The target is the immunity repressor protein from Anaeromyxobacter, possibly a single domain of it.

Target sequence: MATKTKTQRDPRREELRRLGERVREHRRGRGMTQEALAEALDLSVAYVSLIERGGRNPPYTTVVAIARALGIPATRIVAED

Starting binder sequence: MSLLEAFERVVAEPSDEARDELFDIVEEYVREEFPGASEDEILDLIVQIRIIGAPIVRRRRRAQ

The two are predicted to dock like this:
């Protein structure tokens, strides 16, 4: 038996997925690979991939660093629209 | 696709899609191997396995 948190609708998880999608969209819009973004942030590619997949809530300082690396305001990453 | 094959794909042809697939496969293996693990533990293991696995695959490719 897999004893883990059952899949449930969790608004925080959905918010993390959308945040990650916005990061990926803006990164791709700049023509950057995940490797290039990871290098700019001094993070592993695995960590960048995790953020873009919505698997972890990045700390505010990481959100700011992402926005800086992508050349956009942080509101483009954290805002829904 | 096996875990080894997923790592080989990322090493040979890195892409968003290859990394997404590797993530999903590693997650499945971690959840099966550690059924009592918390969500945070699972995510940490996924990241650590991905960090460690790529160098191992590169070394195996060179040995062949």
């Amino acid at each position: 038996m897999a004893t883990k948190t059952k899949t449930q609708r969790d608004p925080r998880r959905e918010e993390l997925r959308r945040l990650g999608e916005r990061v990926r969209e803006h990164r791709r819009g700049r023509g950057m690979t995940q490797e290039a973004l990871a290098e700019a942030l001094d993070l592993s590619v695995a960590y960048v991939s995790l953020i873009e997949r919505g698997g972890r809530n990045p700390p505010y300082t990481t959100v700011v660093a992402i926005a800086r690396a992508l050349g956009i305001p942080a509101t483009r990453i954290v805002a829904e629209d | 696709m096996s875990l080894l094959e997923a790592f080989e794909r990322v090493v040979a042809e890195p892409s968003d899609e290859a990394r997404d697939e590797l993530f999903d496969i590693v997650e499945e293996y971690v959840r099966e191997e550690f059924p009592g693990a918390s969500e945070d533990e699972i995510l940490d293991l996924i990241v650590q396995i991905r960090i460690i696995g790529a160098p191992i695959v590169r070394r195996r490719r060179r040995a062949q």

All structures and binding changes described here were predicted by computer for each variant, and none was measured.

Round 1 made the substitution L43G in the binder's third helix, and it was predicted to be neutral. Glycine removes the leucine side chain and makes the backbone more flexible. Neither the starting design nor the variant could be placed reliably on the target, so there were no contacts to compare. The starting design remained the template.

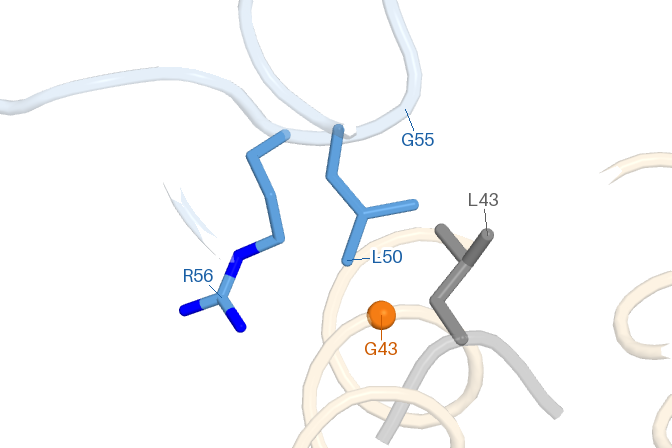
L43G is shown near target Leu50, Gly55 and Arg56, with the old side chain in gray, the new one in orange and the target's residues in blue. The close-ups each come from a single predicted structure, whose polar contacts are dashed; some don't hold up in repeat predictions, and the text doesn't count them.

Round 2 tried F23W+L43G, and the predicted effect was negative. The pair put a larger aromatic ring in the second helix along with the glycine in the third. Since L43G alone had made little difference, suspicion fell on the tryptophan or its combination with glycine, although the binding mode was still too uncertain to show why. Neither substitution was kept.

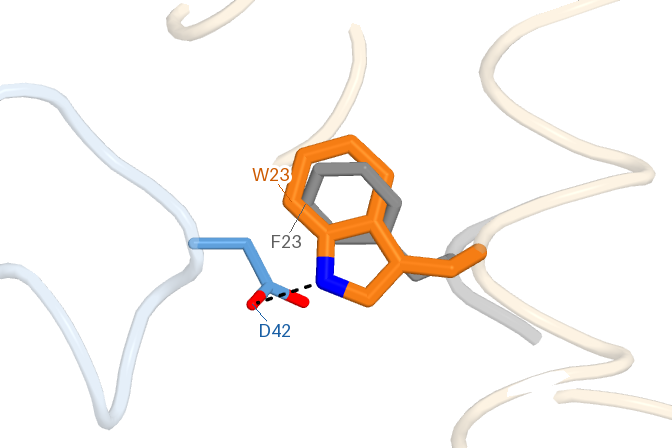
F23W is shown near target Asp42, with the old binder laid onto the new pose.

In round 3, D24I+L43F was predicted to be harmful. It replaced an acid in the second helix with a branched hydrocarbon and put an aromatic ring in the third. The added hydrophobic surface brought no dependable placement on the target, and the loss could not be assigned to either substitution. The template stayed as it was.

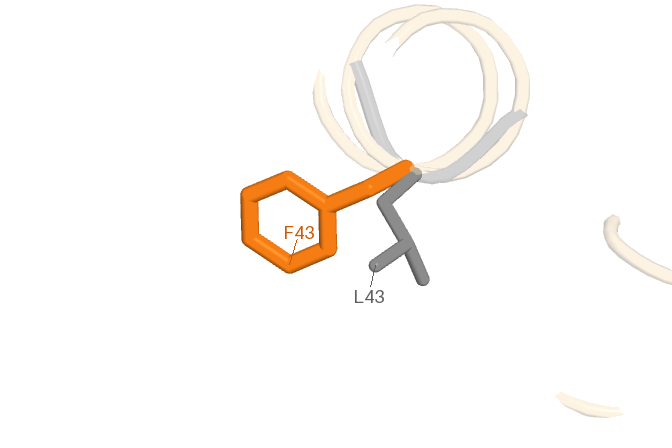
L43F is shown with the old binder laid onto the new pose and no target residue close enough to be drawn.

Round 4 introduced R19Y in the second helix, and the variant was predicted to bind more tightly. The binder now had a well-defined position, in which its Tyr19 lay against target Glu35 and Val45, both in helices, and hydrogen-bonded to Glu35. Tyrosine offers a flat ring for covering nonpolar atoms and a hydroxyl that can donate a hydrogen bond to a carboxylate. That combination probably suited this mixed patch better than a flexible arginine. R19Y was carried into the template.

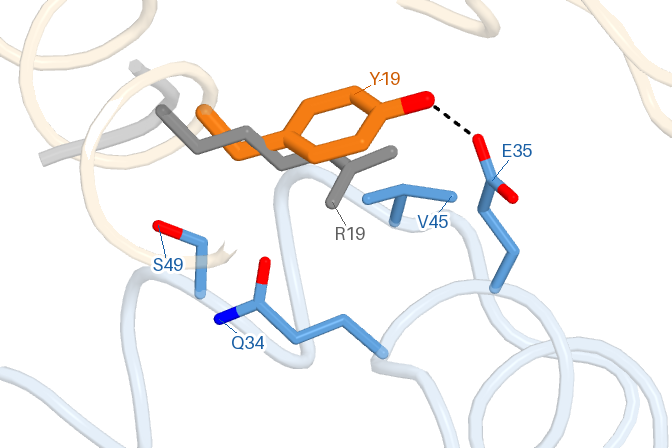
R19Y is shown with target Gln34, Glu35, Val45 and Ser49.

E33R, in round 5, was predicted to be harmless but brought no gain. Position 33 of the binder's second helix had no consistent contact with the target as either glutamate or arginine, which probably explains why even a charge reversal mattered so little. The template kept Glu33.

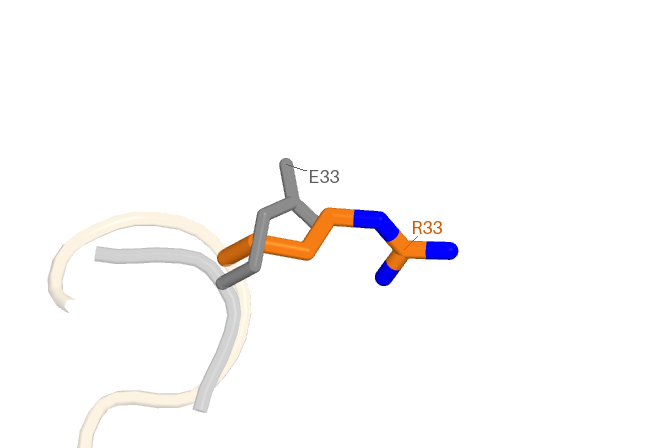
E33R is shown with no target residue close enough to be drawn.

Round 6 tested P55A in the third helix and gave a predicted gain. Neither proline nor alanine made lasting contact with the target, but the interface changed elsewhere. Binder Phe23 came to rest on target Leu50 and Arg53, and binder Asp40 gained a backbone hydrogen bond with target Arg56. Binder Asp16 was no longer close to the like charge of target Glu52, while binder Asp20 gave up a hydrogen bond to Ser49 and its packing against Arg53. Proline lacks the amide hydrogen that a regular helix needs, so alanine may have helped indirectly by letting the helix settle differently. P55A joined R19Y in the template.

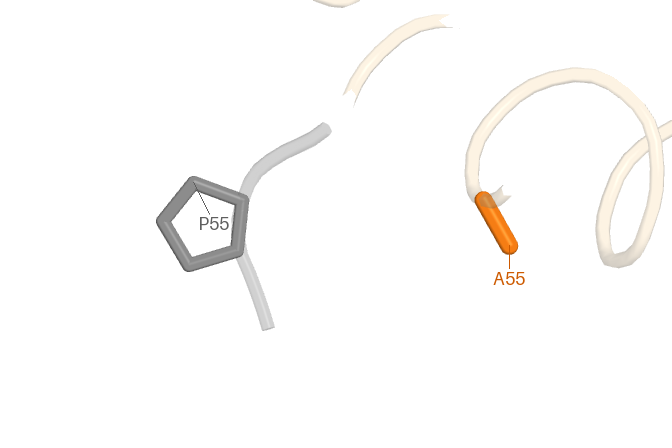
P55A is shown with the old binder laid onto the new pose and no target residue close enough to be drawn.

For I51T in round 7, the predicted effect was negative. Ile51, in the binder's third helix, had sat against Ser44 in a target loop, whereas threonine only grazed Ser44 and Ala46. Threonine is branched like isoleucine but shorter and more polar, and it made no hydrogen bond in exchange for the lost packing. Filling the space seemed to matter more here than matching the serine's polarity. Ile51 was retained.

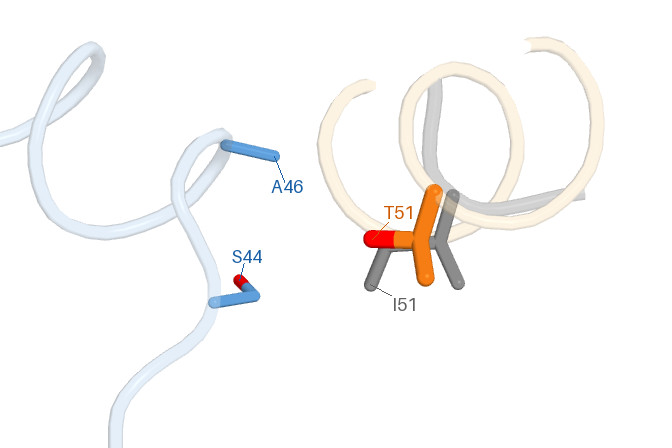
I51T is shown with target Ser44 and Ala46.

Round 8 combined Y19F+V47A and was predicted to be strongly deleterious. In the template, Tyr19 had packed against target Glu35 and Val45 and hydrogen-bonded to Glu35, while Val47 in the third helix had covered target Ala46. Phenylalanine lacks the hydroxyl needed for that bond, and alanine has less reach than valine. The variant no longer had a reliable position on the target. Either deletion, or both, could have been responsible, and the pair was dropped.

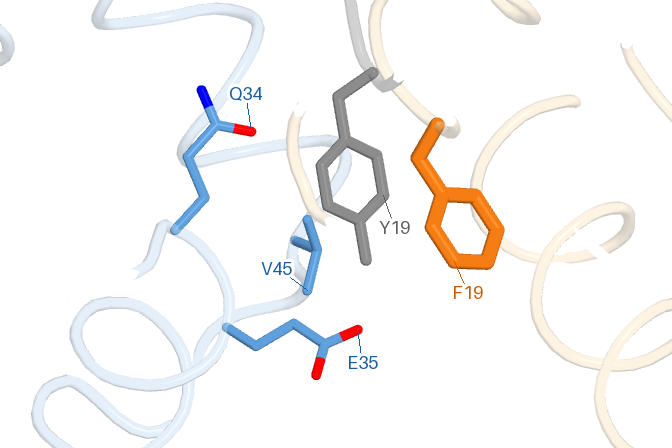
Y19F is shown with target Gln34, Glu35 and Val45, with the variant laid onto the earlier design's pose.

Round 9 made the reversion Y19R, which gave a large predicted loss. Binder Arg19 lay against target Gln34 and Val45 but lacked both the packing and the hydrogen bond that tyrosine had made with Glu35. Although arginine could in principle pair with that glutamate, no salt bridge appeared. This suggested that the shape of the side chain and the position of its donor counted for more than an opposite charge. The template kept Tyr19.

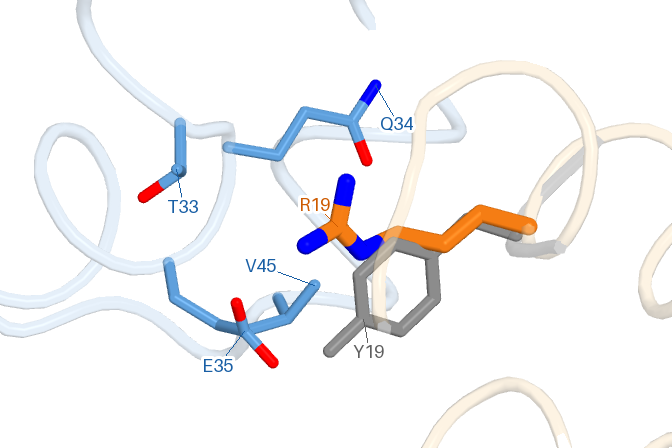
Y19R is shown with target Thr33, Gln34, Glu35 and Val45.

With D16E in round 10, the binder was predicted to bind more weakly. Asp16, in its second helix, had formed salt bridges with target Arg27 and Arg28. The longer glutamate kept both, added one with Arg24 and packed against Arg24 and Gln34, but it also came near the negative charge of target Glu52.

The whole binder shifted as well. Its Tyr19 picked up target Ala46 and Ser49, and its Asp20 gained a backbone hydrogen bond with Arg53. However, binder Pro14 and Tyr19 both lost their hold on target Glu35, including the tyrosine's hydrogen bond. The extra salt bridge apparently did not make up for the repulsion and the lost contacts, so Asp16 stayed.

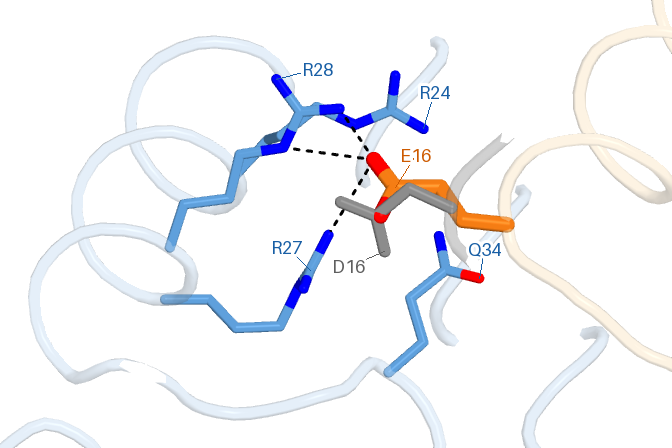
D16E is shown with target Arg24, Arg27, Arg28 and Gln34.

L43K, in round 11, was predicted to be very harmful. Binder Leu43 had rested on target Leu50 and Gly55, and with lysine the complex lost its well-defined arrangement. A charged amine is costly to bury against nonpolar atoms, and the nearby target Arg56 may have repelled it too, though no dependable contacts were available to confirm this. The substitution was discarded.

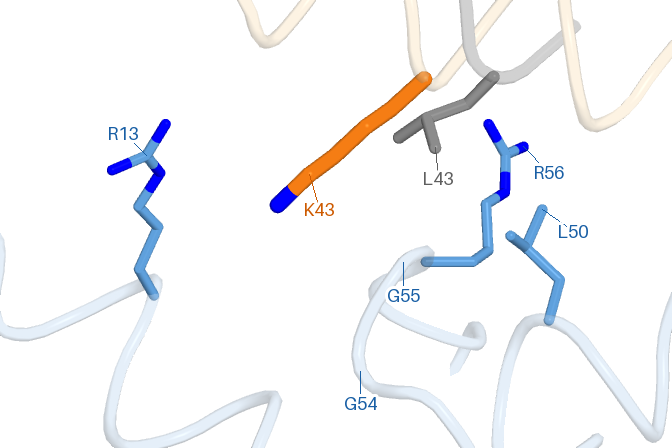
L43K is shown with target Arg13, Leu50, Gly54, Gly55 and Arg56.

Round 12 paired L3M+L43G and produced a large predicted gain. Position 3, in the binder's first helix, stayed out of regular contact with the target as either leucine or methionine. At position 43, leucine's packing against target Leu50 and Gly55 gave way to glycine's slight contact with Leu50 and Arg56, while binder Phe23 gained packing against Ser49.

Removing a side chain may have let the binder seat itself better, but these small contact changes did not explain the size of the gain. L43G alone had been neutral in round 1, in a design with no settled binding mode, and L3M had not been tested alone, so neither could take the credit. Both entered the template.

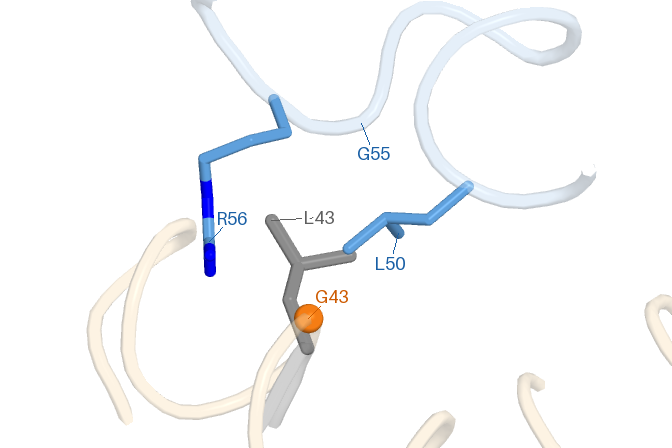
L43G is shown with target Leu50, Gly55 and Arg56.

In round 13, P14V+D40P had a strongly negative predicted effect. Binder Pro14, in the loop before the second helix, had packed against target Glu35, and Asp40 in the third helix had made a backbone hydrogen bond with target Arg56. The variant could not be positioned with any certainty. Valine may have loosened the loop, and proline, which cannot donate a backbone hydrogen bond, may have disturbed the link to Arg56. The two effects could not be separated, and the template was unchanged.

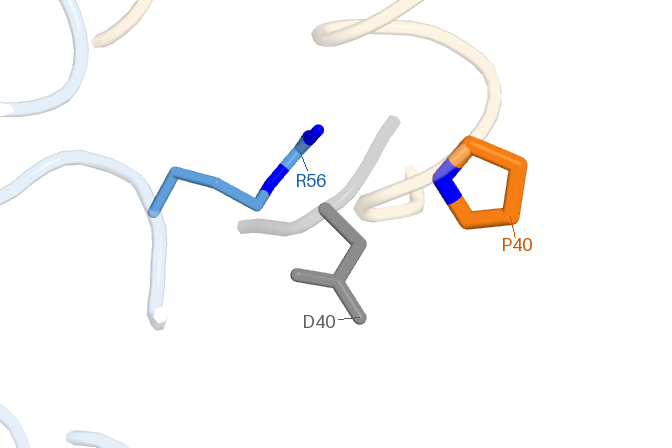
D40P is shown with target Arg56, with the variant laid onto the earlier design's pose.

Round 14 tried Y19R on the updated template, and it was predicted to be deleterious. Tyr19 had spanned target Gln34, Glu35 and Val45, with a hydrogen bond to Glu35. Arginine packed against and hydrogen-bonded to Gln34 alone, and binder Phe23 lost its contact with Ser49. The loss was smaller than in round 9, but it again went with leaving Glu35, for which a bond to Gln34 seemed a poor replacement. Tyr19 was kept.

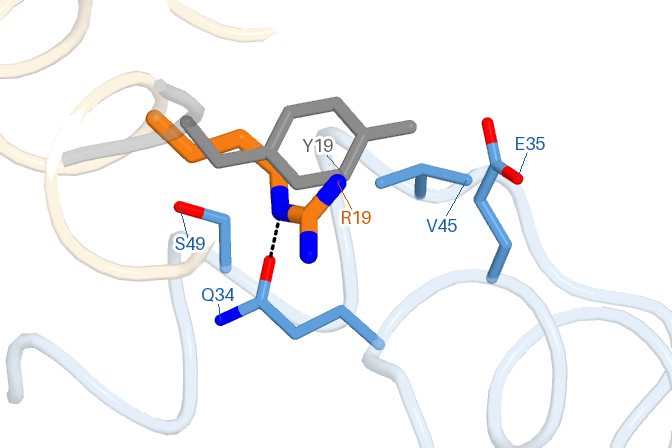
Y19R is shown with target Gln34, Glu35, Val45 and Ser49.

After D20V in round 15, the variant was predicted to bind much more weakly. Asp20, in the binder's second helix, had formed salt bridges with both Arg24 and Arg53 of the target. Valine can make neither and is also a relatively poor helix former, and the variant had no trustworthy placement. The likeliest reading was that an acid is needed between these two arginines. The template retained Asp20.

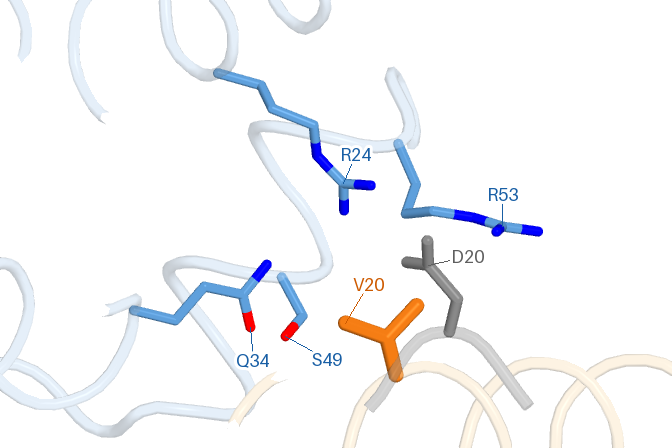
D20V is shown with target Arg24, Gln34, Ser49 and Arg53, with the variant laid onto the earlier design's pose.

Round 16 tested Y19D+F23W, which was predicted to be highly deleterious. Binder Asp19 packed against target Gln34 and hydrogen-bonded to Gln34 and Ser49, but lost tyrosine's contacts with Glu35 and Val45. Aspartate is short and carries the same charge as Glu35, making it a plausible source of the loss. Binder Trp23 lay against the same Ser49, Leu50 and Arg53 as phenylalanine had, so its larger ring found no new partners. It had also been part of the predicted loss in round 2 and could not be cleared. Neither substitution was adopted.

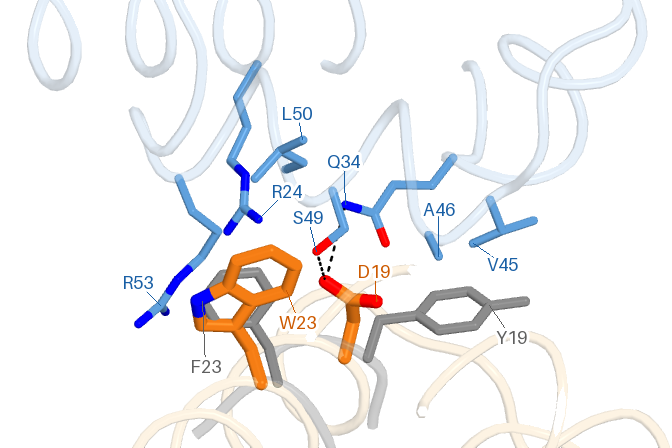
Y19D+F23W is shown with target Arg24, Gln34, Val45, Ala46, Ser49, Leu50 and Arg53.

The best design overall was the template from round 12, carrying L3M+R19Y+L43G+P55A. It was predicted to bind much more tightly than the starting design, with a confidently modelled interface.

Final binder sequence: MSMLEAFERVVAEPSDEAYDELFDIVEEYVREEFPGASEDEIGDLIVQIRIIGAAIVRRRRRAQ

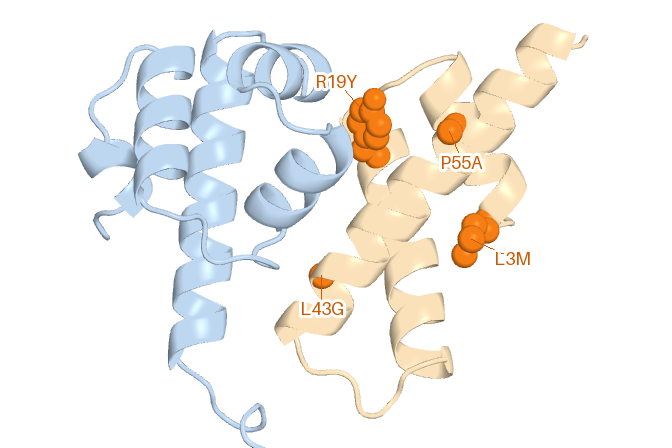
The whole final complex is shown with the target in pale blue, the binder in pale orange and the side chains that differ from the start as orange spheres.

For this target, the predictions favored a binder that meets its arginines with acids and covers the neighboring surface with well-fitted aromatic and aliphatic groups. On the binder's second helix, Asp16 paired with target Arg27 and Arg28, Asp20 with Arg24 and Arg53, and Asp24 with Arg53. Position 19 did best as tyrosine, lying across target Gln34, Glu35 and Val45 and hydrogen-bonding to Glu35, which binder Pro14 also touched. Phe23 supplied a ring over target Ser49, Leu50 and Arg53.

On the third helix, binder Asp40 held target Arg56 through a backbone hydrogen bond and Asp44 held it through a salt bridge. Binder Val47 covered target Ala46 and Leu50, Ile51 covered Ser44, and Arg50 packed against Ala46 and hydrogen-bonded to Ser49, although Asp44 and Arg50 were never varied. Away from the interface, alanine was favored over proline at position 55, and glycine at 43 was favored when it came with methionine at 3.

The predictions disfavored arginine at binder position 19, a longer acid at 16, valine in place of the acid at 20, lysine at 43 and the smaller, more polar threonine at 51. They also argued against Y19F+V47A, P14V+D40P and Y19D+F23W, each of which disturbed the contacts with target Glu35, though only the pairs could be judged.